Researcher: The binder, a nanobody, covers a helix near the C-terminus of the target and the loops around it. The target is an HpcH/HpaI aldolase/citrate lyase domain-containing protein from Alphaproteobacteria.

Target sequence: MGAGHFDLRGRLATGEPFLFSWMSIPSANLAAQVARLPFDGVCLDMQHGMIGFSDAVPMIAAINAAGRPAIVRSLWNDPGIPGQALDAGAAAVICPMINSRTQAEALVRAAKYPPAGGRSWGGYTALQASGLTAAEYLGNANRMTMVFAMIETVEALTNVEEIAATPGLDGLFVGPSDLSIALSNGTGIDKTGPATLAAMEKVVAAAKRNGLVAGAFGGNADVISAYMNLGFTFFAAAVDVDLLHWGAASLMASFKPV

Starting nanobody, numbered sequentially along the chain: QGQLVESGGGLVQPGGSLRLSCADAGNSSNILLMGWYRQAPGKERELVARISDLGVIDYADFVKGRFTISRDNAKSTLYLQMNSLKPEDTAMYYCAKLVFLGYWEEEEYWGQGTRVTVSA

Co-folded model of the target and the binder:
């Protein structure tokens, strides 16, 4: 790998759990602070967060400067964002609402250079941050970056084997809240209910059969532990706003009325 | 997460001692606060002692140094050492926890209780 680059692929290949934070607040100063926390990486949520691309650029830079991999959760079904996020120096992109192999192929086409895809050249920020020559970056970029398809619908679950078999895809990522809503046809959220866990077993099995990383949104230690037992290794562990709330709630618990 | 199990209650003479235990069989993470409460027949439930995840301890005024709360995180167990027991300590003793659930939600969970009887 090039100097100044976090080797996310190599780290995930160890099979050791990788637990990253999830940011919704658009602040490079906060991203610098979050990157110093004992998480393995930092994800920027452009879908449900308040983070636009102009916010994400300096946030990615701050995370990289702290020696952590930056991950971007892209907008729903926006084929321009994966390339832009990687151009800004993200190590990985998680693309929501991938329901078919055709959509997974479009994702890979946007994120990977030929022969694996058709990513457009022009990522001067990522090139500069890598410390590589342009020729070295082009030859290594597809290995240096990872792209994940999010599995969070009944349709995606039905198609998960074909999605997982997509050449150039690096991982599957489960949104268990959305998945459990879809499985119950809108009647509830149950991240560890029997139907949800059965669906997640199917996802991790498909990932393993195709040499992919299996990741999931966790949000707390009990849920993450349940998913580790199924074979997942890549976890969104905590959201920035929940960390703030938890810290405040923890401090103020001692002052609650009886 | 509603898997708190109290033990250690019983019948004791005034001036005696008991040690209550509360096992968190669910082995919950993200506990903000754990505590002991008591309810005598016909009375409202009242705080006895509580300990936060930061180690801050709060005792009810009636405890007056007679009881000690402690927590063994490795065993997921909360304790209440009760010394110098008085007849007015006779009550059902409950363990409770406050858990952070995320998304601006917190929830209280309660055990089934253990009876303490202090009789002359």
């Amino acid at each position: 790998m090039g100097a100044g680059h976090f080797d996310l692929r190599g780290r995930l290949a160890t099979g050791e759990p990788f637990l990253f934070s999830w940011m919704s607040i658009p602040s490079a100063n906060l991203a610098a602070q979050v990157a110093r926390l004992p998480f393995d990486g930092v994800c920027l949520d452009m879908q449900h967060g308040m983070i636009g691309f102009s916010d994400a650029v300096p946030m990615i830079a701050a995370i990289n400067a702290a020696g952590r991999p930056a991950i971007v959760r892209s907008l729903w079904n926006d084929p321009g964002i994966p390339g832009q996020a990687l151009d800004a120096g993200a190590a990985a992109v998680i693309c929501p609402m991938i329901n078919s192999r055709t959509q997974a192929e479009a994702l890979v086409r946007a994120a990977k250079y030929p022969p694996a895809g058709g990513r457009s050249w022009g990522g001067y920020t990522a090139l500069q941050a890598s410390g590589l020559t342009a020729a070295e970056y082009l030859g290594n970029a597809n290995r240096m970056t990872m792209v994940f398809a999010m599995i969070e619908t009944v349709e995606a679950l039905t198609n998960v084997e074909e999605i997982a078999a997509t050449p150039g895809l690096d991982g599957l990522f489960v949104g268990p809240s959305d998945l459990s809503i879809a499985l119950s046809n809108g009647t509830g959220i149950d991240k560890t209910g029997p139907a949800t866990l059965a669906a997640m077993e199917k996802v991790v099995a498909a990932a393993k059969r195709n040499g992919l990383v299996a990741g999931a949104f966790g949000g707390n230690a009990d849920v993450i532990s349940a998913y580790m037992n199924l074979g997942f290794t890549f976890f969104a562990a905590a959201v920035d706003v929940d960390l703030l709330h938890w810290g405040a709630a923890s401090l103020m618990a001692s002052f609650k009325p009886v | 997460q509603g898997q708190l199990v109290e033990s250690g209650g019983g019948l004791v003479q005034p001036g005696g001692s008991l040690r209550l235990s509360c096992a968190d069989a669910g082995n919950s993470s993200n506990i903000l606060l754990m505590g002991w409460y008591r309810q005598a027949p016909g009375k409202e439930r009242e705080l006895v002692a509580r300990i936060s995840d930061l180690g801050v301890i709060d005792y009810a005024d009636f405890v007056k140094g007679r009881f000690t709360i402690s927590r063994d995180n490795a065993k997921s167990t909360l304790y209440l050492q009760m010394n110098s027991l008085k007849p007015e300590d006779t009550a059902m003793y409950y363990c409770a926890k406050l858990v952070f659930l995320g998304y601006w939600e917190e929830e209280e969970y309660w055990g089934q209780g253990t009876r303490v009887t202090v009789s002359a």

Modeller: All structures and effects on binding here are computed estimates, untested by experiment. Each design is compared with its parent, the best design so far.

Researcher: In the binder's CDR1, Leu32 rests against the target's Ala249 and Ser250. What does mutating leucine 32 to threonine do to complex formation?

Modeller: Complex formation is predicted to be disfavoured. No reliable pose emerges, but a shorter, more polar side chain may cover this part of the helix poorly.

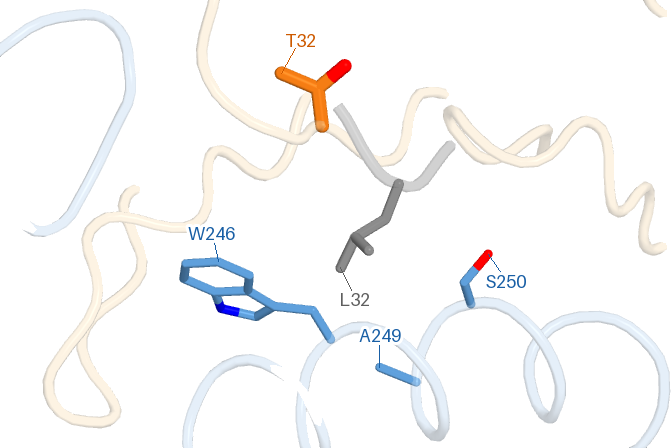
Leucine 32 to threonine, with the old side chain gray, the new one orange, and target Trp246, Ala249 and Ser250 blue. Here and below, any dashes link polar atoms that lie close in one sampled model; the text goes by what most predictions agree on, which may be fewer bonds.

Researcher: Binder Ser28 grazes target Asp222, while Arg50 in CDR2 hydrogen-bonds to the target backbone at Lys256. Could serine 28 to histidine with arginine 50 to glutamate cost some grip?

Modeller: Yes, the predicted grip loosens. The new contacts are uncertain. Glutamate cannot donate arginine's hydrogen bond, a plausible cause, although either mutation could contribute.

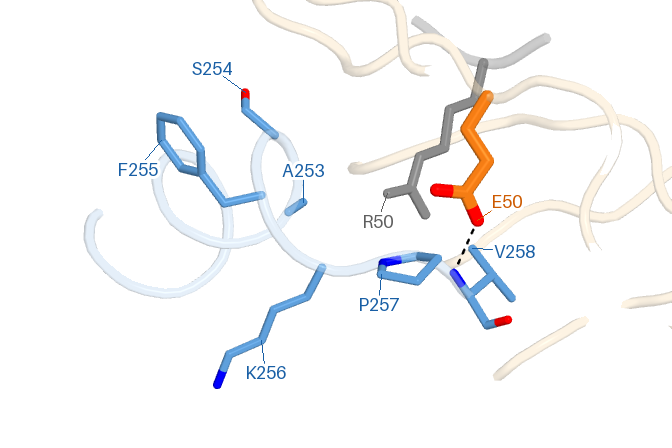
Arginine 50 to glutamate, beside target residues Ala253 through Val258.

Researcher: Back at Leu32, over target Ala249 and Ser250, would you expect leucine 32 to histidine to destabilise the complex?

Modeller: Yes, the complex is likely destabilised, and histidine cannot be placed with confidence. Since threonine also falls short, this patch probably prefers a nonpolar side chain of leucine's shape.

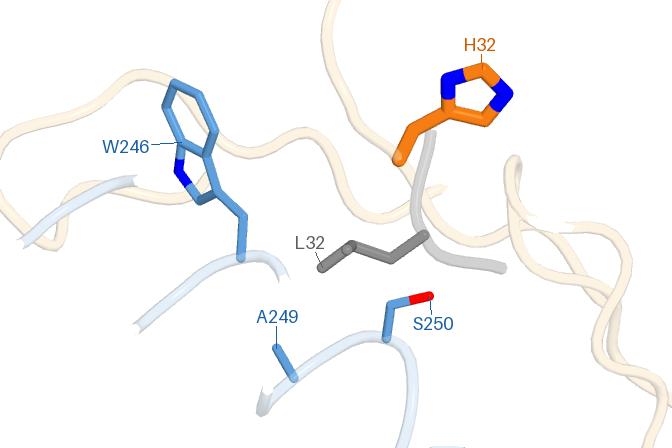
Leucine 32 to histidine, with target Trp246, Ala249 and Ser250.

Researcher: Leu54 in CDR2 brushes target Ser250 and Leu251, and Trp104 in CDR3 lies against target His245. Does leucine 54 to histidine with tryptophan 104 to asparagine reduce affinity?

Modeller: No, predicted affinity is about the same, so the parent stays. His54 meets both target residues and hydrogen-bonds to Ser250's backbone, while Asn104 still touches His245. Binder Ser52 settles against target Ser254, and binder Phe100 trades target Asp242 for Ala249. Gains and losses may cancel, or neither mutation may matter much.

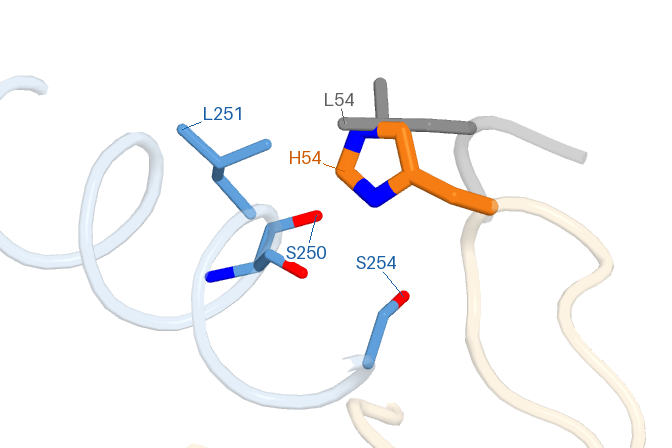
Leucine 54 to histidine, with target Ser250, Leu251 and Ser254.

Researcher: Asp53 in CDR2 hydrogen-bonds to target Ser250. What do you predict for aspartate 53 to glutamate?

Modeller: Complex formation is predicted to be essentially unaffected, and Asp53 stays. Keeping the charge may suffice, but the pose is too uncertain to say whether the bond survives.

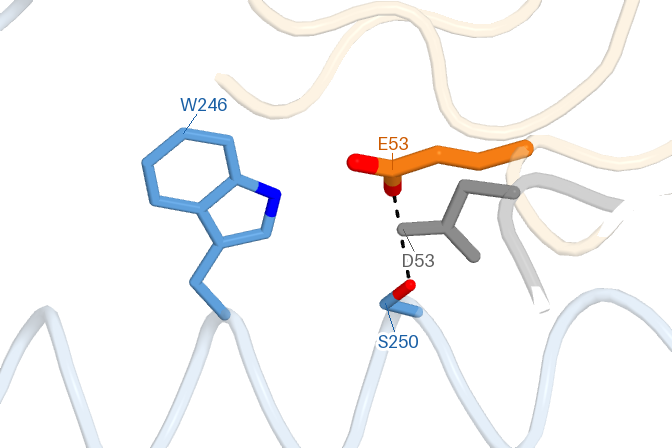
Aspartate 53 to glutamate, with target Trp246 and Ser250.

Researcher: Val56 in CDR2 contacts target Ser254, and binder Trp104 contacts target His245. Could valine 56 to isoleucine with tryptophan 104 to alanine loosen the grip?

Modeller: No, the modelled grip tightens, and this becomes the parent. Ile56 only skims Ser254, Ala104 still meets His245, and binder Phe100 loses target Asp242. These contacts don't explain the gain.

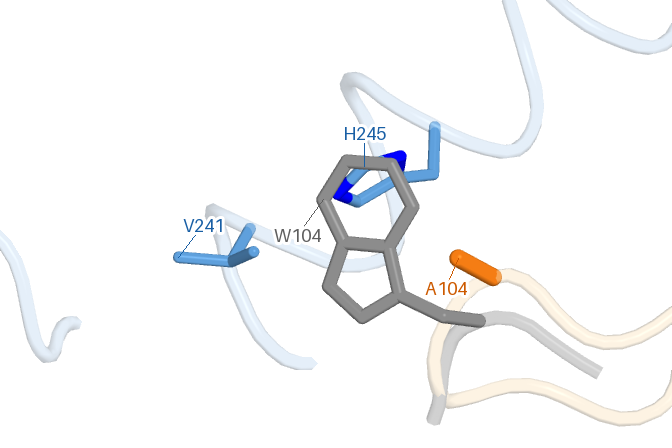
Tryptophan 104 to alanine, with target Val241 and His245.

Researcher: In CDR1, Ser28 lightly touches target Asp222, and Asn30 leans on target Trp246. Would serine 28 to glycine with asparagine 30 to phenylalanine destabilise the complex?

Modeller: Yes, it is predicted to be less stable, with no dependable pose. Glycine may make the loop too flexible, or a rigid, nonpolar ring may suit the polar groups around Trp246 badly.

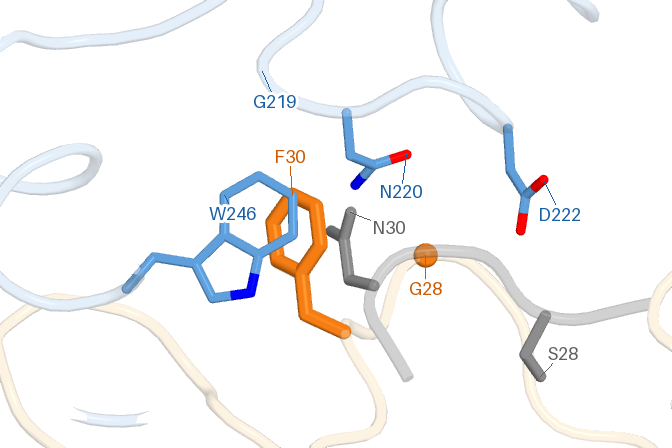
Serine 28 to glycine and asparagine 30 to phenylalanine, with target Gly219, Asn220, Asp222 and Trp246.

Researcher: This parent's Arg50 hydrogen-bonds to the target backbone at Ser254 and Lys256, and Leu98 in CDR3 lies against that lysine. Does arginine 50 to glutamate with leucine 98 to glutamine reduce affinity?

Modeller: Yes, predicted affinity falls sharply. Neither new residue can be placed reliably. Glutamate would bring negative charge toward backbone oxygens, and glutamine may weaken a nonpolar contact, but their shares cannot be separated.

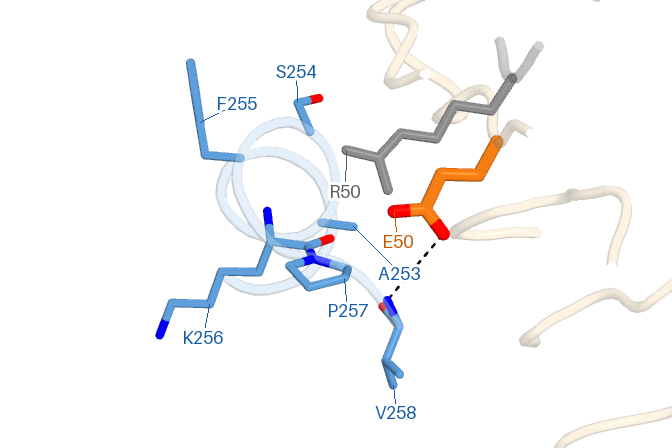
Arginine 50 to glutamate, with the target stretch around Ser254 and Lys256.

Researcher: Binder Asn30 sits against target Trp246. How does asparagine 30 to arginine affect complex formation?

Modeller: It is predicted to be favoured, and Arg30 joins the parent. Arginine keeps the Trp246 contact, reaches target Asn220 and forms a salt bridge with target Asp242. Binder Phe100 also gains target Ala249. The likely advantage is a long side chain that can lie along the ring while carrying positive charge to the acid.

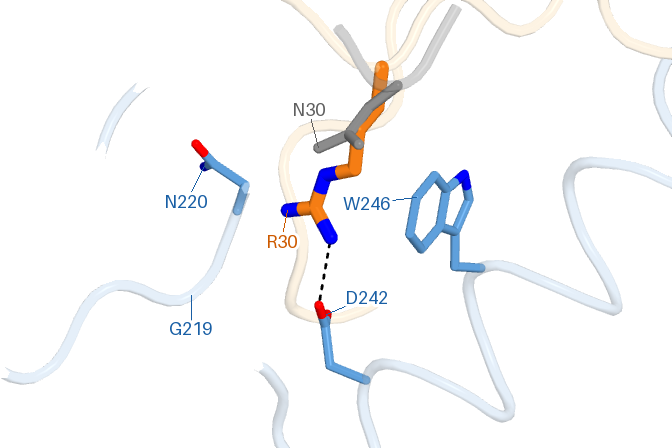
Asparagine 30 to arginine, with target Gly219, Asn220, Asp242 and Trp246.

Researcher: Leu33 in CDR1 covers target Ala253, and binder Ala104 touches target His245. Could leucine 33 to methionine with alanine 104 to glutamine cost some grip?

Modeller: Yes, the computed grip loosens. Both contacts persist, and Gln104 even adds a hydrogen bond to His245, so the contacts offer no explanation. Holding two more flexible side chains in place may carry a cost.

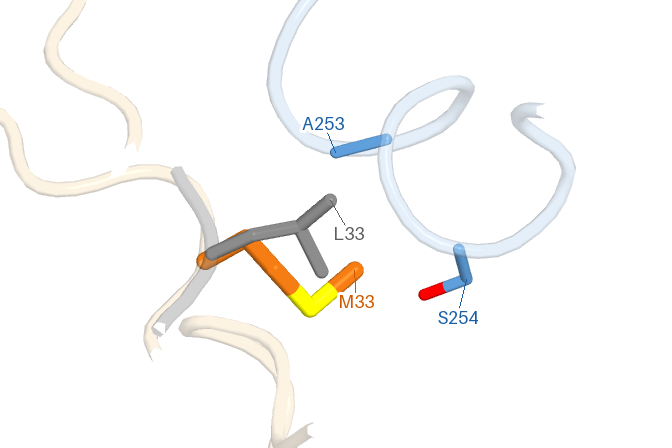
Leucine 33 to methionine, with target Ala253 and Ser254.

Researcher: Ser52 in CDR2 now just grazes target Ser254, and the backbone of Tyr103 in CDR3 hydrogen-bonds to target Asp242. Would you expect serine 52 to alanine with tyrosine 103 to lysine to destabilise the complex?

Modeller: Yes, destabilisation is expected. Yet Lys103 keeps the backbone bond, Ala52 nestles against Ser254, and binder Leu54 gains contact with target Leu251. The lost hydroxyl or aromatic ring may support loop shape in ways these contacts don't reveal.

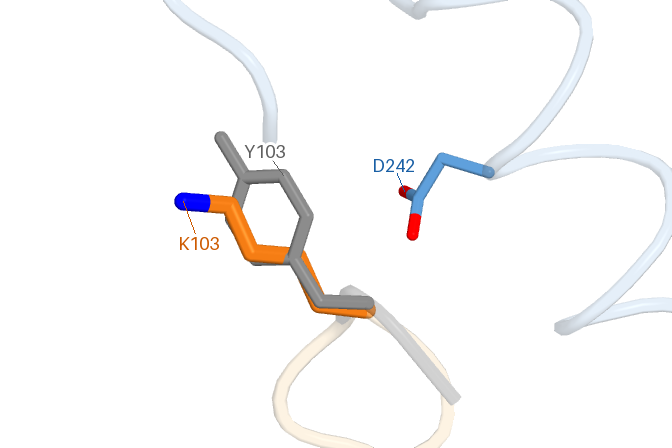
Tyrosine 103 to lysine, with target Asp242.

Researcher: In the current parent, Ile56 rests on target Ser254. Does returning isoleucine 56 to valine reduce affinity?

Modeller: No, predicted affinity is roughly unchanged, and Ile56 stays. Valine makes the same contact, so the extra carbon seems unimportant. That hints that Ala104 mattered more in their earlier pairing, though the background differs.

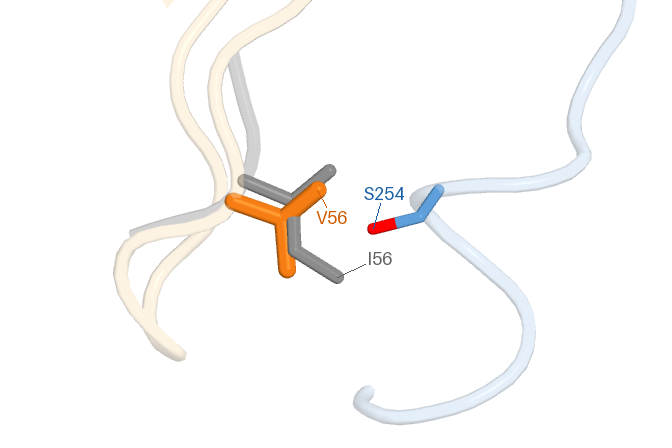
Isoleucine 56 to valine, with target Ser254.

Researcher: Binder Arg50 holds the target backbone at Ser254 and Lys256, while binder Leu54 skims target Ser250 and Leu251. What is the prediction for arginine 50 to valine with leucine 54 to threonine?

Modeller: Complex formation is predicted to be strongly disfavoured. Val50 makes no lasting contact, Thr54 hardly reaches Ser250, and binder Ile56 loses Ser254. Every design replacing Arg50 fares worse, suggesting its backbone bonds matter, although it is never mutated alone.

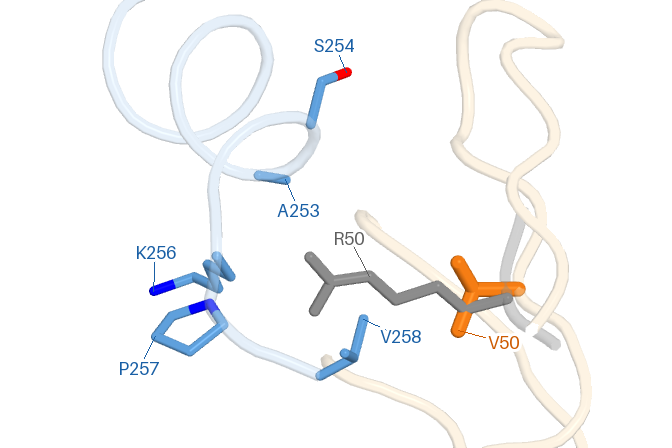
Arginine 50 to valine, with target Ala253, Ser254, Lys256, Pro257 and Val258.

Researcher: In CDR3, Gly102 scarcely meets target Asp242, and Ala104 sits against target His245. Could glycine 102 to aspartate with alanine 104 to tryptophan weaken the grip?

Modeller: No, the predicted grip tightens, and both are kept. Asp102 forms a salt bridge with target Lys191. Trp104 spreads over target Val241, Asp242 and His245 and hydrogen-bonds to Asp242, which loses its bond to binder Tyr103. Charge pairing and broader coverage may both help, but neither is isolated, and an earlier design improves while losing this tryptophan.

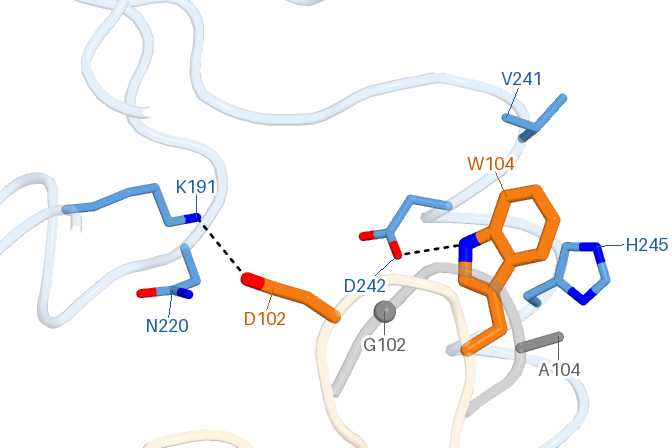
Glycine 102 to aspartate and alanine 104 to tryptophan, with target Lys191, Asn220, Val241, Asp242 and His245.

Researcher: Which design ranks best overall?

Modeller: That one, which is predicted to bind far better than the start, with moderate confidence in its interface. It carries asparagine 30 to arginine, valine 56 to isoleucine and glycine 102 to aspartate, with Trp104 restored.

Its sequence: QGQLVESGGGLVQPGGSLRLSCADAGNSSRILLMGWYRQAPGKERELVARISDLGIIDYADFVKGRFTISRDNAKSTLYLQMNSLKPEDTAMYYCAKLVFLDYWEEEEYWGQGTRVTVSA

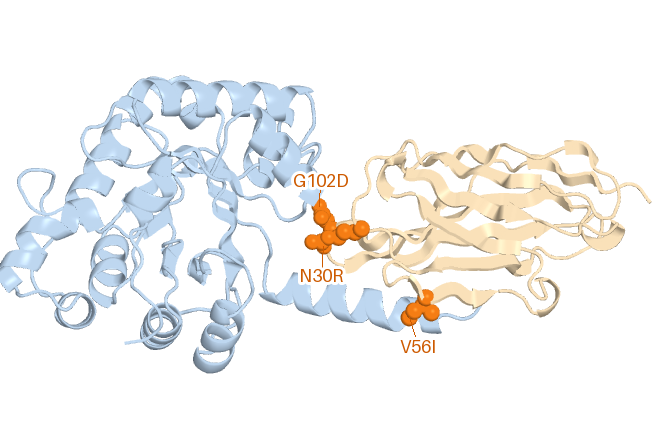
The final complex, with the target pale blue, the binder pale orange, and side chains differing from the start as orange spheres.

Researcher: What does this target want from a binder?

Modeller: The predictions favour nonpolar cover along the helix, flanked by charged anchors. Binder Leu32, Leu33 and Phe100 cover the target face running from His245 to Ala253. The clearest single gain is arginine at binder position 30, spanning target Trp246 and Asp242. Position 50 appears to need a long hydrogen-bond donor, here arginine, for the target backbone at Ser254 and Lys256. Binder Asp102 and Trp104 are favoured as a pair, facing target Lys191 and the helix around Asp242.

Binder position 53 tolerates either acid, and 56 takes valine or isoleucine. The predictions argue against polar replacements for Leu32 and against acidic or short side chains at 50. Phe30, Met33, Gln98 and Lys103 also warrant caution, though each appears only alongside another mutation.